Q: The target is an HTH arsR-type domain-containing protein: MKNEICEISCVHEDKVLLGKEKLQTEDISSLKSVFKILADENRLKIIYALSYEDELCVCDIAATIEATVATTSHHLLSLKKNGIVVSRKVGKLVYYSIKNDKFVQLLNSKLYLEDEVLV

The starting antibody Fv, numbered sequentially along its heavy (HC) and light (LC) chains, is: VH: EVQLVQSGAEVKKPGESLKISCKGSGYSSNIYAIGWVRQMPGKGLEWMGMIYSKESELYYSEKFKVQVTISADKSISTAYLQWSSLKASDTAMYYCARTEGGTGNAFFYWGQGTLVTVSS VL: DIVMTQTPLSLSVTPGQPASISCRSSQSLLFYDGINYLHWYLQKPGQSPQLLIYEGSFRASGVPDRFSGSGSGTDFTLKISRVEAEDVGVYYCMQSFESPYTFGQGTKVEIK

The predicted pose of the binder on its target:
């Protein structure tokens, strides 16, 4: 059987079926949602700041990223609603921490690739 | 899975001391608080106080502050509630409960309760 | 201390019908972080309390979706869309906005 009929528009049915099966085992919609949330400079700064500490209060995060407490709280609530960070209240202070270290690992991998000169 | 196992039921006389325990297991985080909740026979729930694992800060309801001592031993994941001198009015069920991060200090996990009976 | 007032204190419900429990606090439970520090528990007969709803509206894991929480500030509502026999017990709201944490008086739910 020849594949020459696919030179202009070529579909290899066996490869397409395998790809469709693999896509069915992946939750692409959830992955897209994570990247959409991370596609914000302030939210990335927050996650990076939290990667160095067990937790930080909202005021310290705001000072670190050089934003208002109101702006910082807005981003933190968005990150919390999407399962990226968790919060706890101690008296009048609210502390945030990263729920899943995989976001930190993803961020570090991206920075490594951006700094990598082809070897 | 997080579990809280409390020490067994106690029958005591007025004036005696008592220390009851709440042993935790299955913790995925060392940042939490353990609270103590009293339920008098046929009555509602009363928050007595709590201890934070990280800060070791203690919070008491003013009603209980001089009557009980809350403490913890982090090396064995155990919280304690103790009386130096029990009164008949201390007869109640005592629950320990643990917070979970991201739940606003809600008590997500509860022990089975320790029944304390104080009678002359 | 923040006073938590539940209404009704007792509720008798026909199976399969909805139920609604109100909790009112003596001051706002909405903190500057945008979170309502209000939680709902169920204590079934002879059992420890269990968390149903946290932060006003989020269901705890394993809690059926017939339970829902709503409200903000001082007025909160727990709704059961279709009451089942296993839902019998005493329902409590609790605030964690400030120490001392305080519970409502409880609402006893029974099947008639």

A: Every structure and binding outcome here comes from computation rather than experiment.

Q: In the first trial, how does LC Y37D fare against the starting design?

A: It is predicted to fare worse. The tyrosine, in CDR-L1, rests against target K89. Aspartate could in principle pair with that lysine, but it is much shorter, and the variant has no reliable pose in which to check. The start remains the working design.

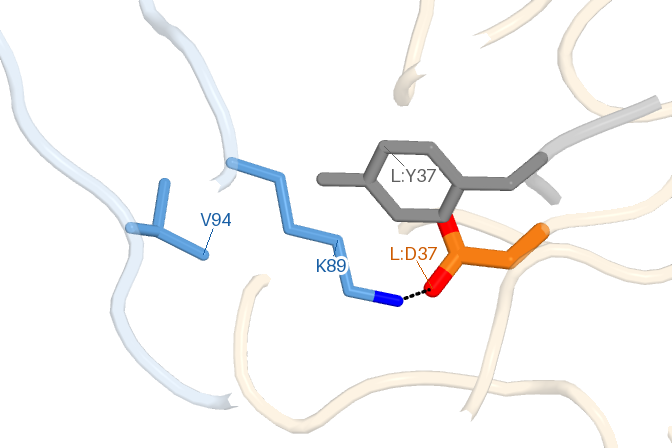
LC Y37D beside target K89 and V94, with the old side chain gray, the new one orange and target residues blue. Each close-up shows one of several predicted models, with close polar atoms joined by dashes; some don't hold up in repeat predictions, and the text doesn't count them.

Q: Could HC G101I boost affinity for the target?

A: Yes, predicted binding improves. This CDR-H3 glycine only grazes target V86 and S87, whereas isoleucine packs against V86 and R88, plausibly filling unused space with a nonpolar side chain. Hydrogen bonds also appear between LC Y32 and the backbone of target V94, and between the LC S96 backbone and target K89. HC G101I joins the working design.

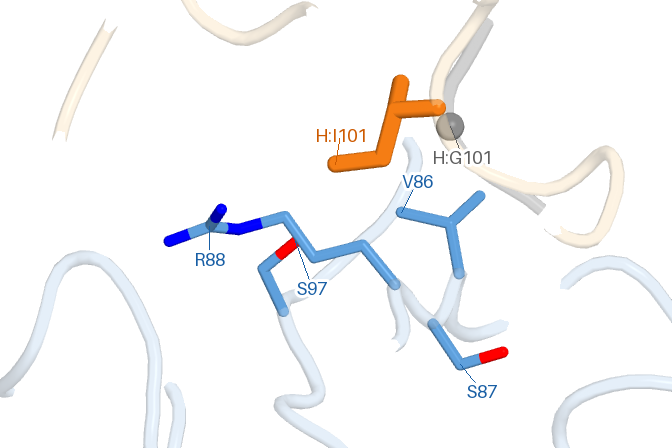
HC G101I with target V86, S87, R88 and S97.

Q: What happens to binding if we go with HC E55D?

A: It is predicted to get much weaker. The CDR-H2 glutamate forms a salt bridge with target R88 and touches V90, despite lying near the like charge of target E55. Aspartate keeps the charge but is one carbon shorter, so reach may matter, though the variant's pose is too uncertain to confirm that. Glutamate stays.

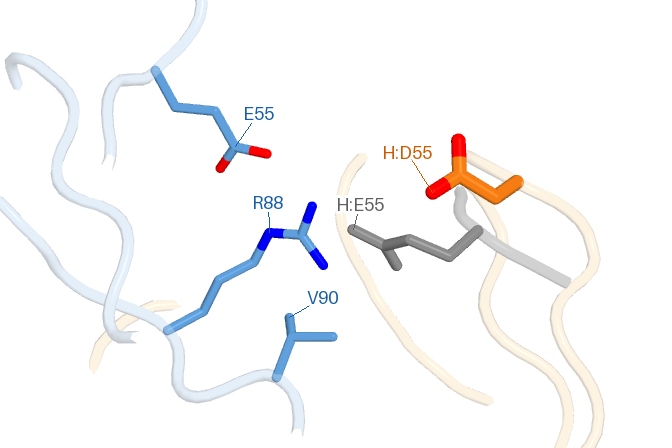
HC E55D with target E55, R88 and V90.

Q: How does LC Y32H compare with the working design?

A: It fares far worse in the prediction. The CDR-L1 tyrosine hydrogen-bonds to the backbone of target K92 and V94 and packs against V94. Histidine merely brushes K92, perhaps because it cannot span the same distance. The contact of HC E55 with target V90 and the bond from LC S96 to target K89 also disappear, and the mutation is dropped.

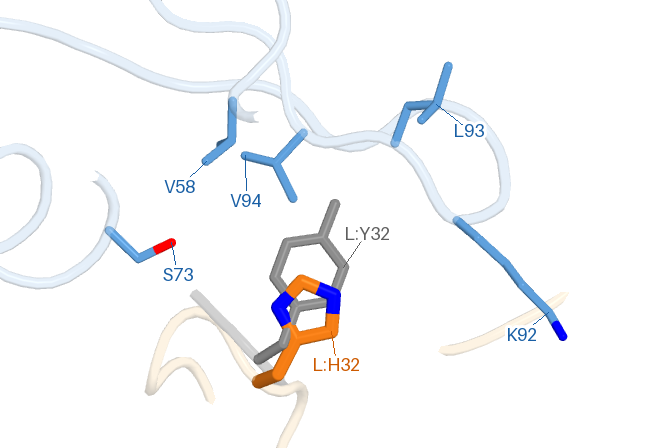
LC Y32H with target residues including K92, L93 and V94.

Q: Could LC Y37Q + LC S96Y strengthen binding?

A: No, the pair is expected to reduce it. LC Q37 replaces packing on target K89 with a hydrogen bond, while LC Y96, in CDR-L3, keeps the backbone bond to K89 and adds packing there. LC Y32 picks up target V58 and V69, and LC F58 meets target K81, but LC Y32 and LC D33 both lose their packing on target V94. That loss may outweigh the gains, though the two mutations' effects cannot be separated. Neither is kept.

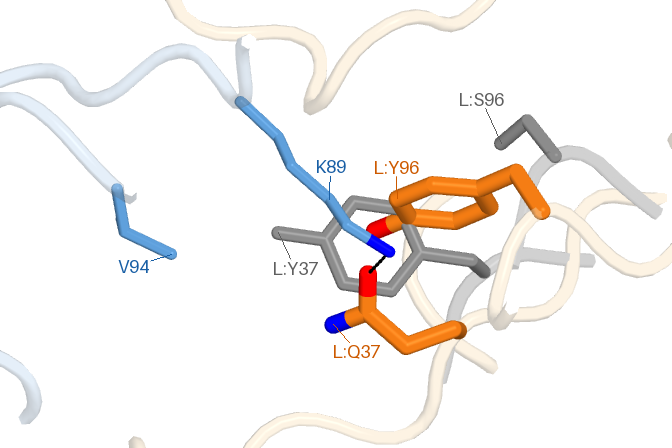
LC Y37Q + LC S96Y with target K89 and V94.

Q: What happens with HC K54Q?

A: Modelled binding drops sharply. This CDR-H2 lysine makes a salt bridge with target E55 while sitting near the positive R88. Neutral glutamine would remove both the attraction and the repulsion, so the result suggests the attraction counts for more, although no dependable pose emerges. The working design keeps lysine.

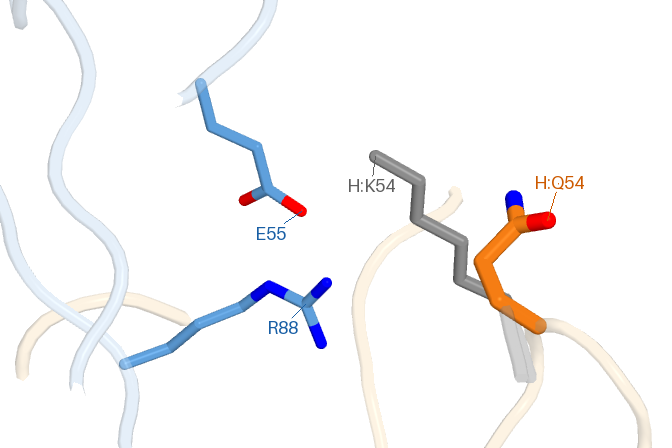
HC K54Q laid onto the earlier design's pose, with target E55 and R88.

Q: How does the LC Y32G variant fare?

A: It is predicted to fare worse, so tyrosine stays. Glycine holds no lasting contact with the target, giving up the bonds to the K92 and V94 backbone and the packing on V94. LC S96 again loses its bond to target K89. Both replacements point to the value of tyrosine's reach, but the contacts do not clearly explain why histidine costs more than glycine.

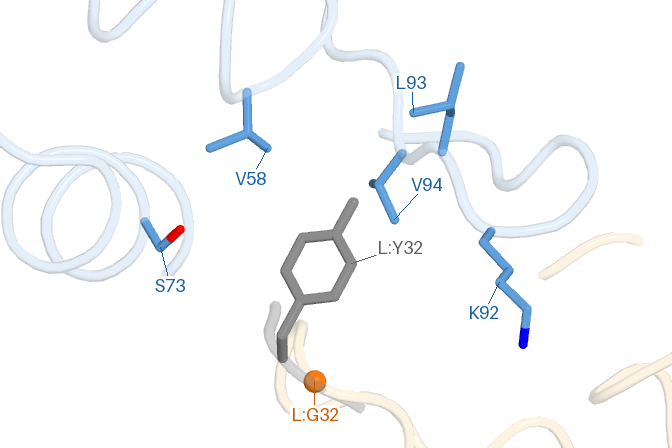
LC Y32G with target residues including K92, L93 and V94.

Q: Could HC I31K + LC F58D raise affinity?

A: Yes, predicted binding improves greatly. In CDR-H1, isoleucine packs only against target R88. Lysine keeps that contact, packs against target E55, and forms both a salt bridge with D54 and a hydrogen bond to its backbone. HC K54 also gains a salt bridge with target D54, and the HC G102 backbone bonds to target K80.

LC position 58, in CDR-L2, has no steady contact before or after. Matching the target's acidic loop with positive charge is therefore the likelier explanation, but the trial isolates neither mutation. Both enter the working design.

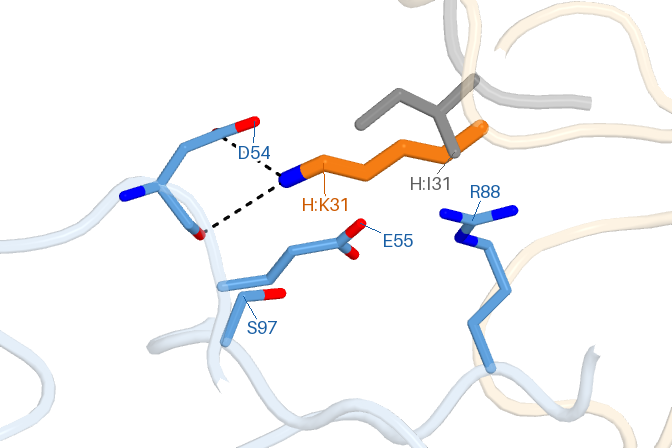
HC I31K with target D54, E55, R88 and S97.

Q: What if we go with HC K31N + HC N105Q?

A: Computed binding gets much weaker. Asparagine cannot reproduce the salt bridge from HC K31 to target D54, and the longer glutamine may disturb the hydrogen bond from HC N105, in CDR-H3, to the backbone of target K89. With no trustworthy pose, either or both could be responsible. The working design is unchanged.

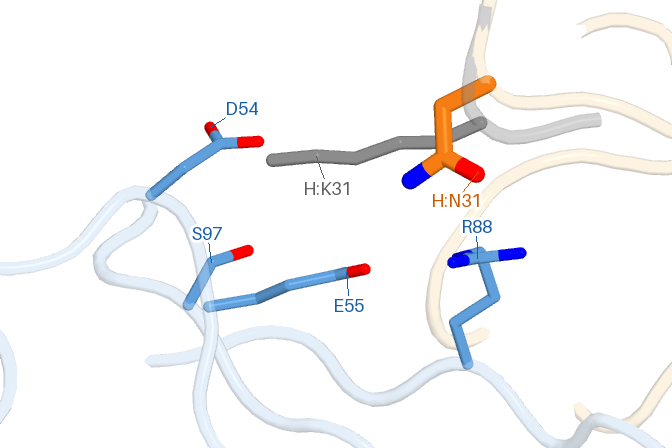
HC K31N laid onto the earlier design's pose, with target D54, E55, R88 and S97.

Q: How does HC E57V measure up?

A: It fares about equally in the prediction. The CDR-H2 glutamate only skims target V90, and valine makes no consistent contact, so this position seems to contribute little. Glutamate is retained.

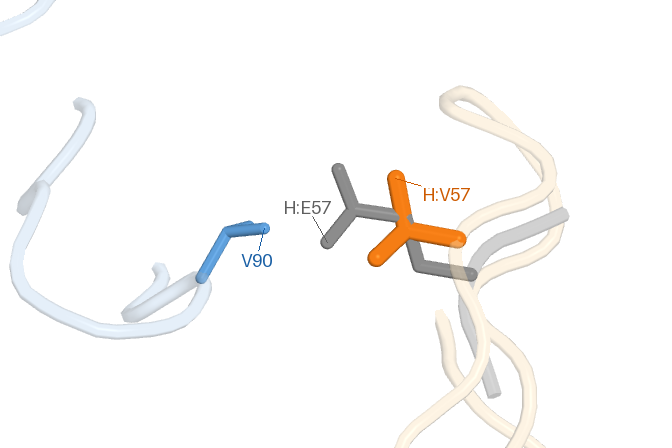
HC E57V with target V90.

Q: Could HC K31R + HC N105K tighten binding?

A: No, the pair is predicted to weaken it greatly, and it is set aside. Arginine preserves the positive charge, but its broad tip may fit target D54 less well. Lysine at HC 105 could lose the bond to the target K89 backbone and bring like charge near R88 and K89. Both ideas are tentative, since the mutations come together and the pose is unresolved.

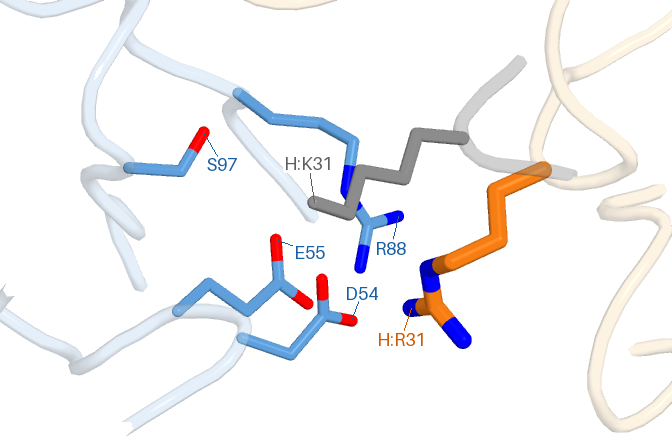
HC K31R laid onto the earlier design's pose, with target D54, E55, R88 and S97.

Q: What does LC F31Q + LC Y37Q do to binding?

A: It gets weaker in the model. LC F31, in CDR-L1, lies against target K89, K92 and V94. Glutamine there adds a hydrogen bond to K89 but loses K92, while LC Q37 hardly reaches K89. HC Y59 gains contact with target G91, and LC D33 trades packing on target V94 for a bond to target Y96. Meanwhile, HC K31 and LC Y32 lose their bonds to the backbone of target D54 and K92, respectively. The new polar contacts apparently fail to compensate, and neither mutation is kept.

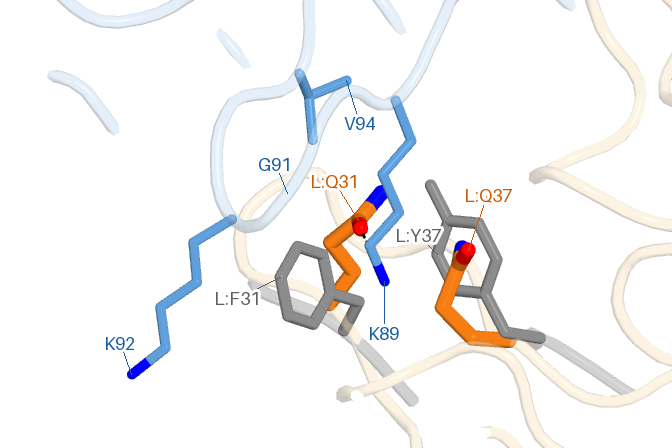
LC F31Q + LC Y37Q with target K89, G91, K92 and V94.

Q: How does LC D33Y + LC Y37E fare?

A: It is predicted to fare worse. In CDR-L1, the new tyrosine contacts target S73 instead of V94, and glutamate scarcely meets K89 despite their opposite charges. HC Y52 and HC Y59 gain packing on target K89 and G91, respectively. However, HC K31 loses its bond to the target D54 backbone and its packing on E55, and HC G102 loses its bond to target K80. The pair may shift the whole interface, and it is not carried forward.

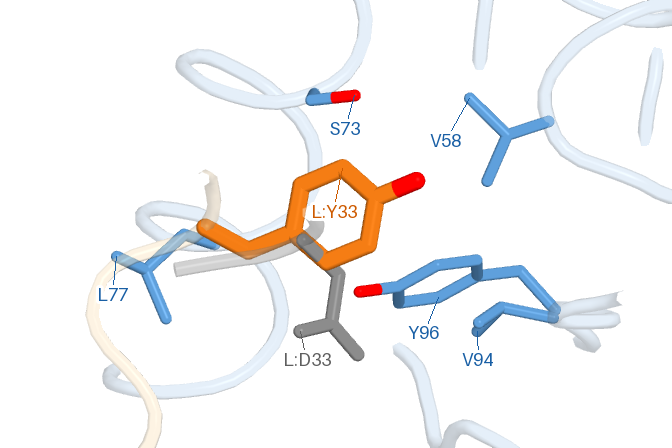
LC D33Y with target residues including S73, L77 and V94.

Q: Could LC Y37F improve binding?

A: No, expected binding falls steeply, so tyrosine stays. Phenylalanine lacks only the hydroxyl and still packs against target K89. Yet LC F31 loses target K92, and LC Y32 loses its bonds to the K92 and V94 backbone, while new contacts join HC Y59 to target G91 and LC Y32 to target V69. The hydroxyl may help position CDR-L1, though this residue's own contacts do not explain the drop.

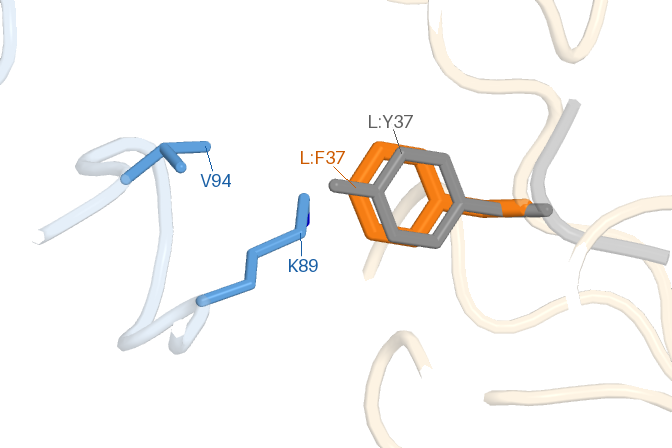
LC Y37F with target K89 and V94.

Q: Which design comes out best overall?

A: The one carrying HC I31K + HC G101I + LC F58D. It is predicted to bind far better than the start, with moderate confidence in the modelled interface.

Its sequence is: VH: EVQLVQSGAEVKKPGESLKISCKGSGYSSNKYAIGWVRQMPGKGLEWMGMIYSKESELYYSEKFKVQVTISADKSISTAYLQWSSLKASDTAMYYCARTEIGTGNAFFYWGQGTLVTVSS VL: DIVMTQTPLSLSVTPGQPASISCRSSQSLLFYDGINYLHWYLQKPGQSPQLLIYEGSDRASGVPDRFSGSGSGTDFTLKISRVEAEDVGVYYCMQSFESPYTFGQGTKVEIK

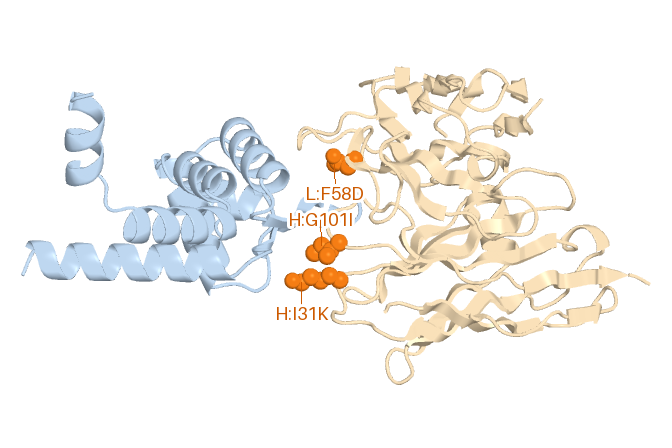
The whole final complex, with the target pale blue, the binder pale orange and side chains that differ from the start as orange spheres.

Q: What does this target want from a binder?

A: The predictions favor matched charges around a snug fit along the target's strands. Lysines at HC 31 and 54 face the acidic D54 and E55 loop, while glutamates at HC 55 and LC 55 pair with target R88 and K80, respectively. Nonpolar HC I101 covers target V86 and R88. HC G102 hydrogen-bonds to the target backbone at S87, and HC Y52 and HC N105 do so at K89.

On the light chain, they favor aromatic F31, Y32 and Y37 around target K89, K92 and V94, specifically tyrosine at the latter two positions. They argue against replacing those tyrosines, shortening HC E55, neutralizing HC K54, or changing HC K31 and HC N105 together. Even conservative swaps can be costly here, and a new contact should be weighed against those lost elsewhere.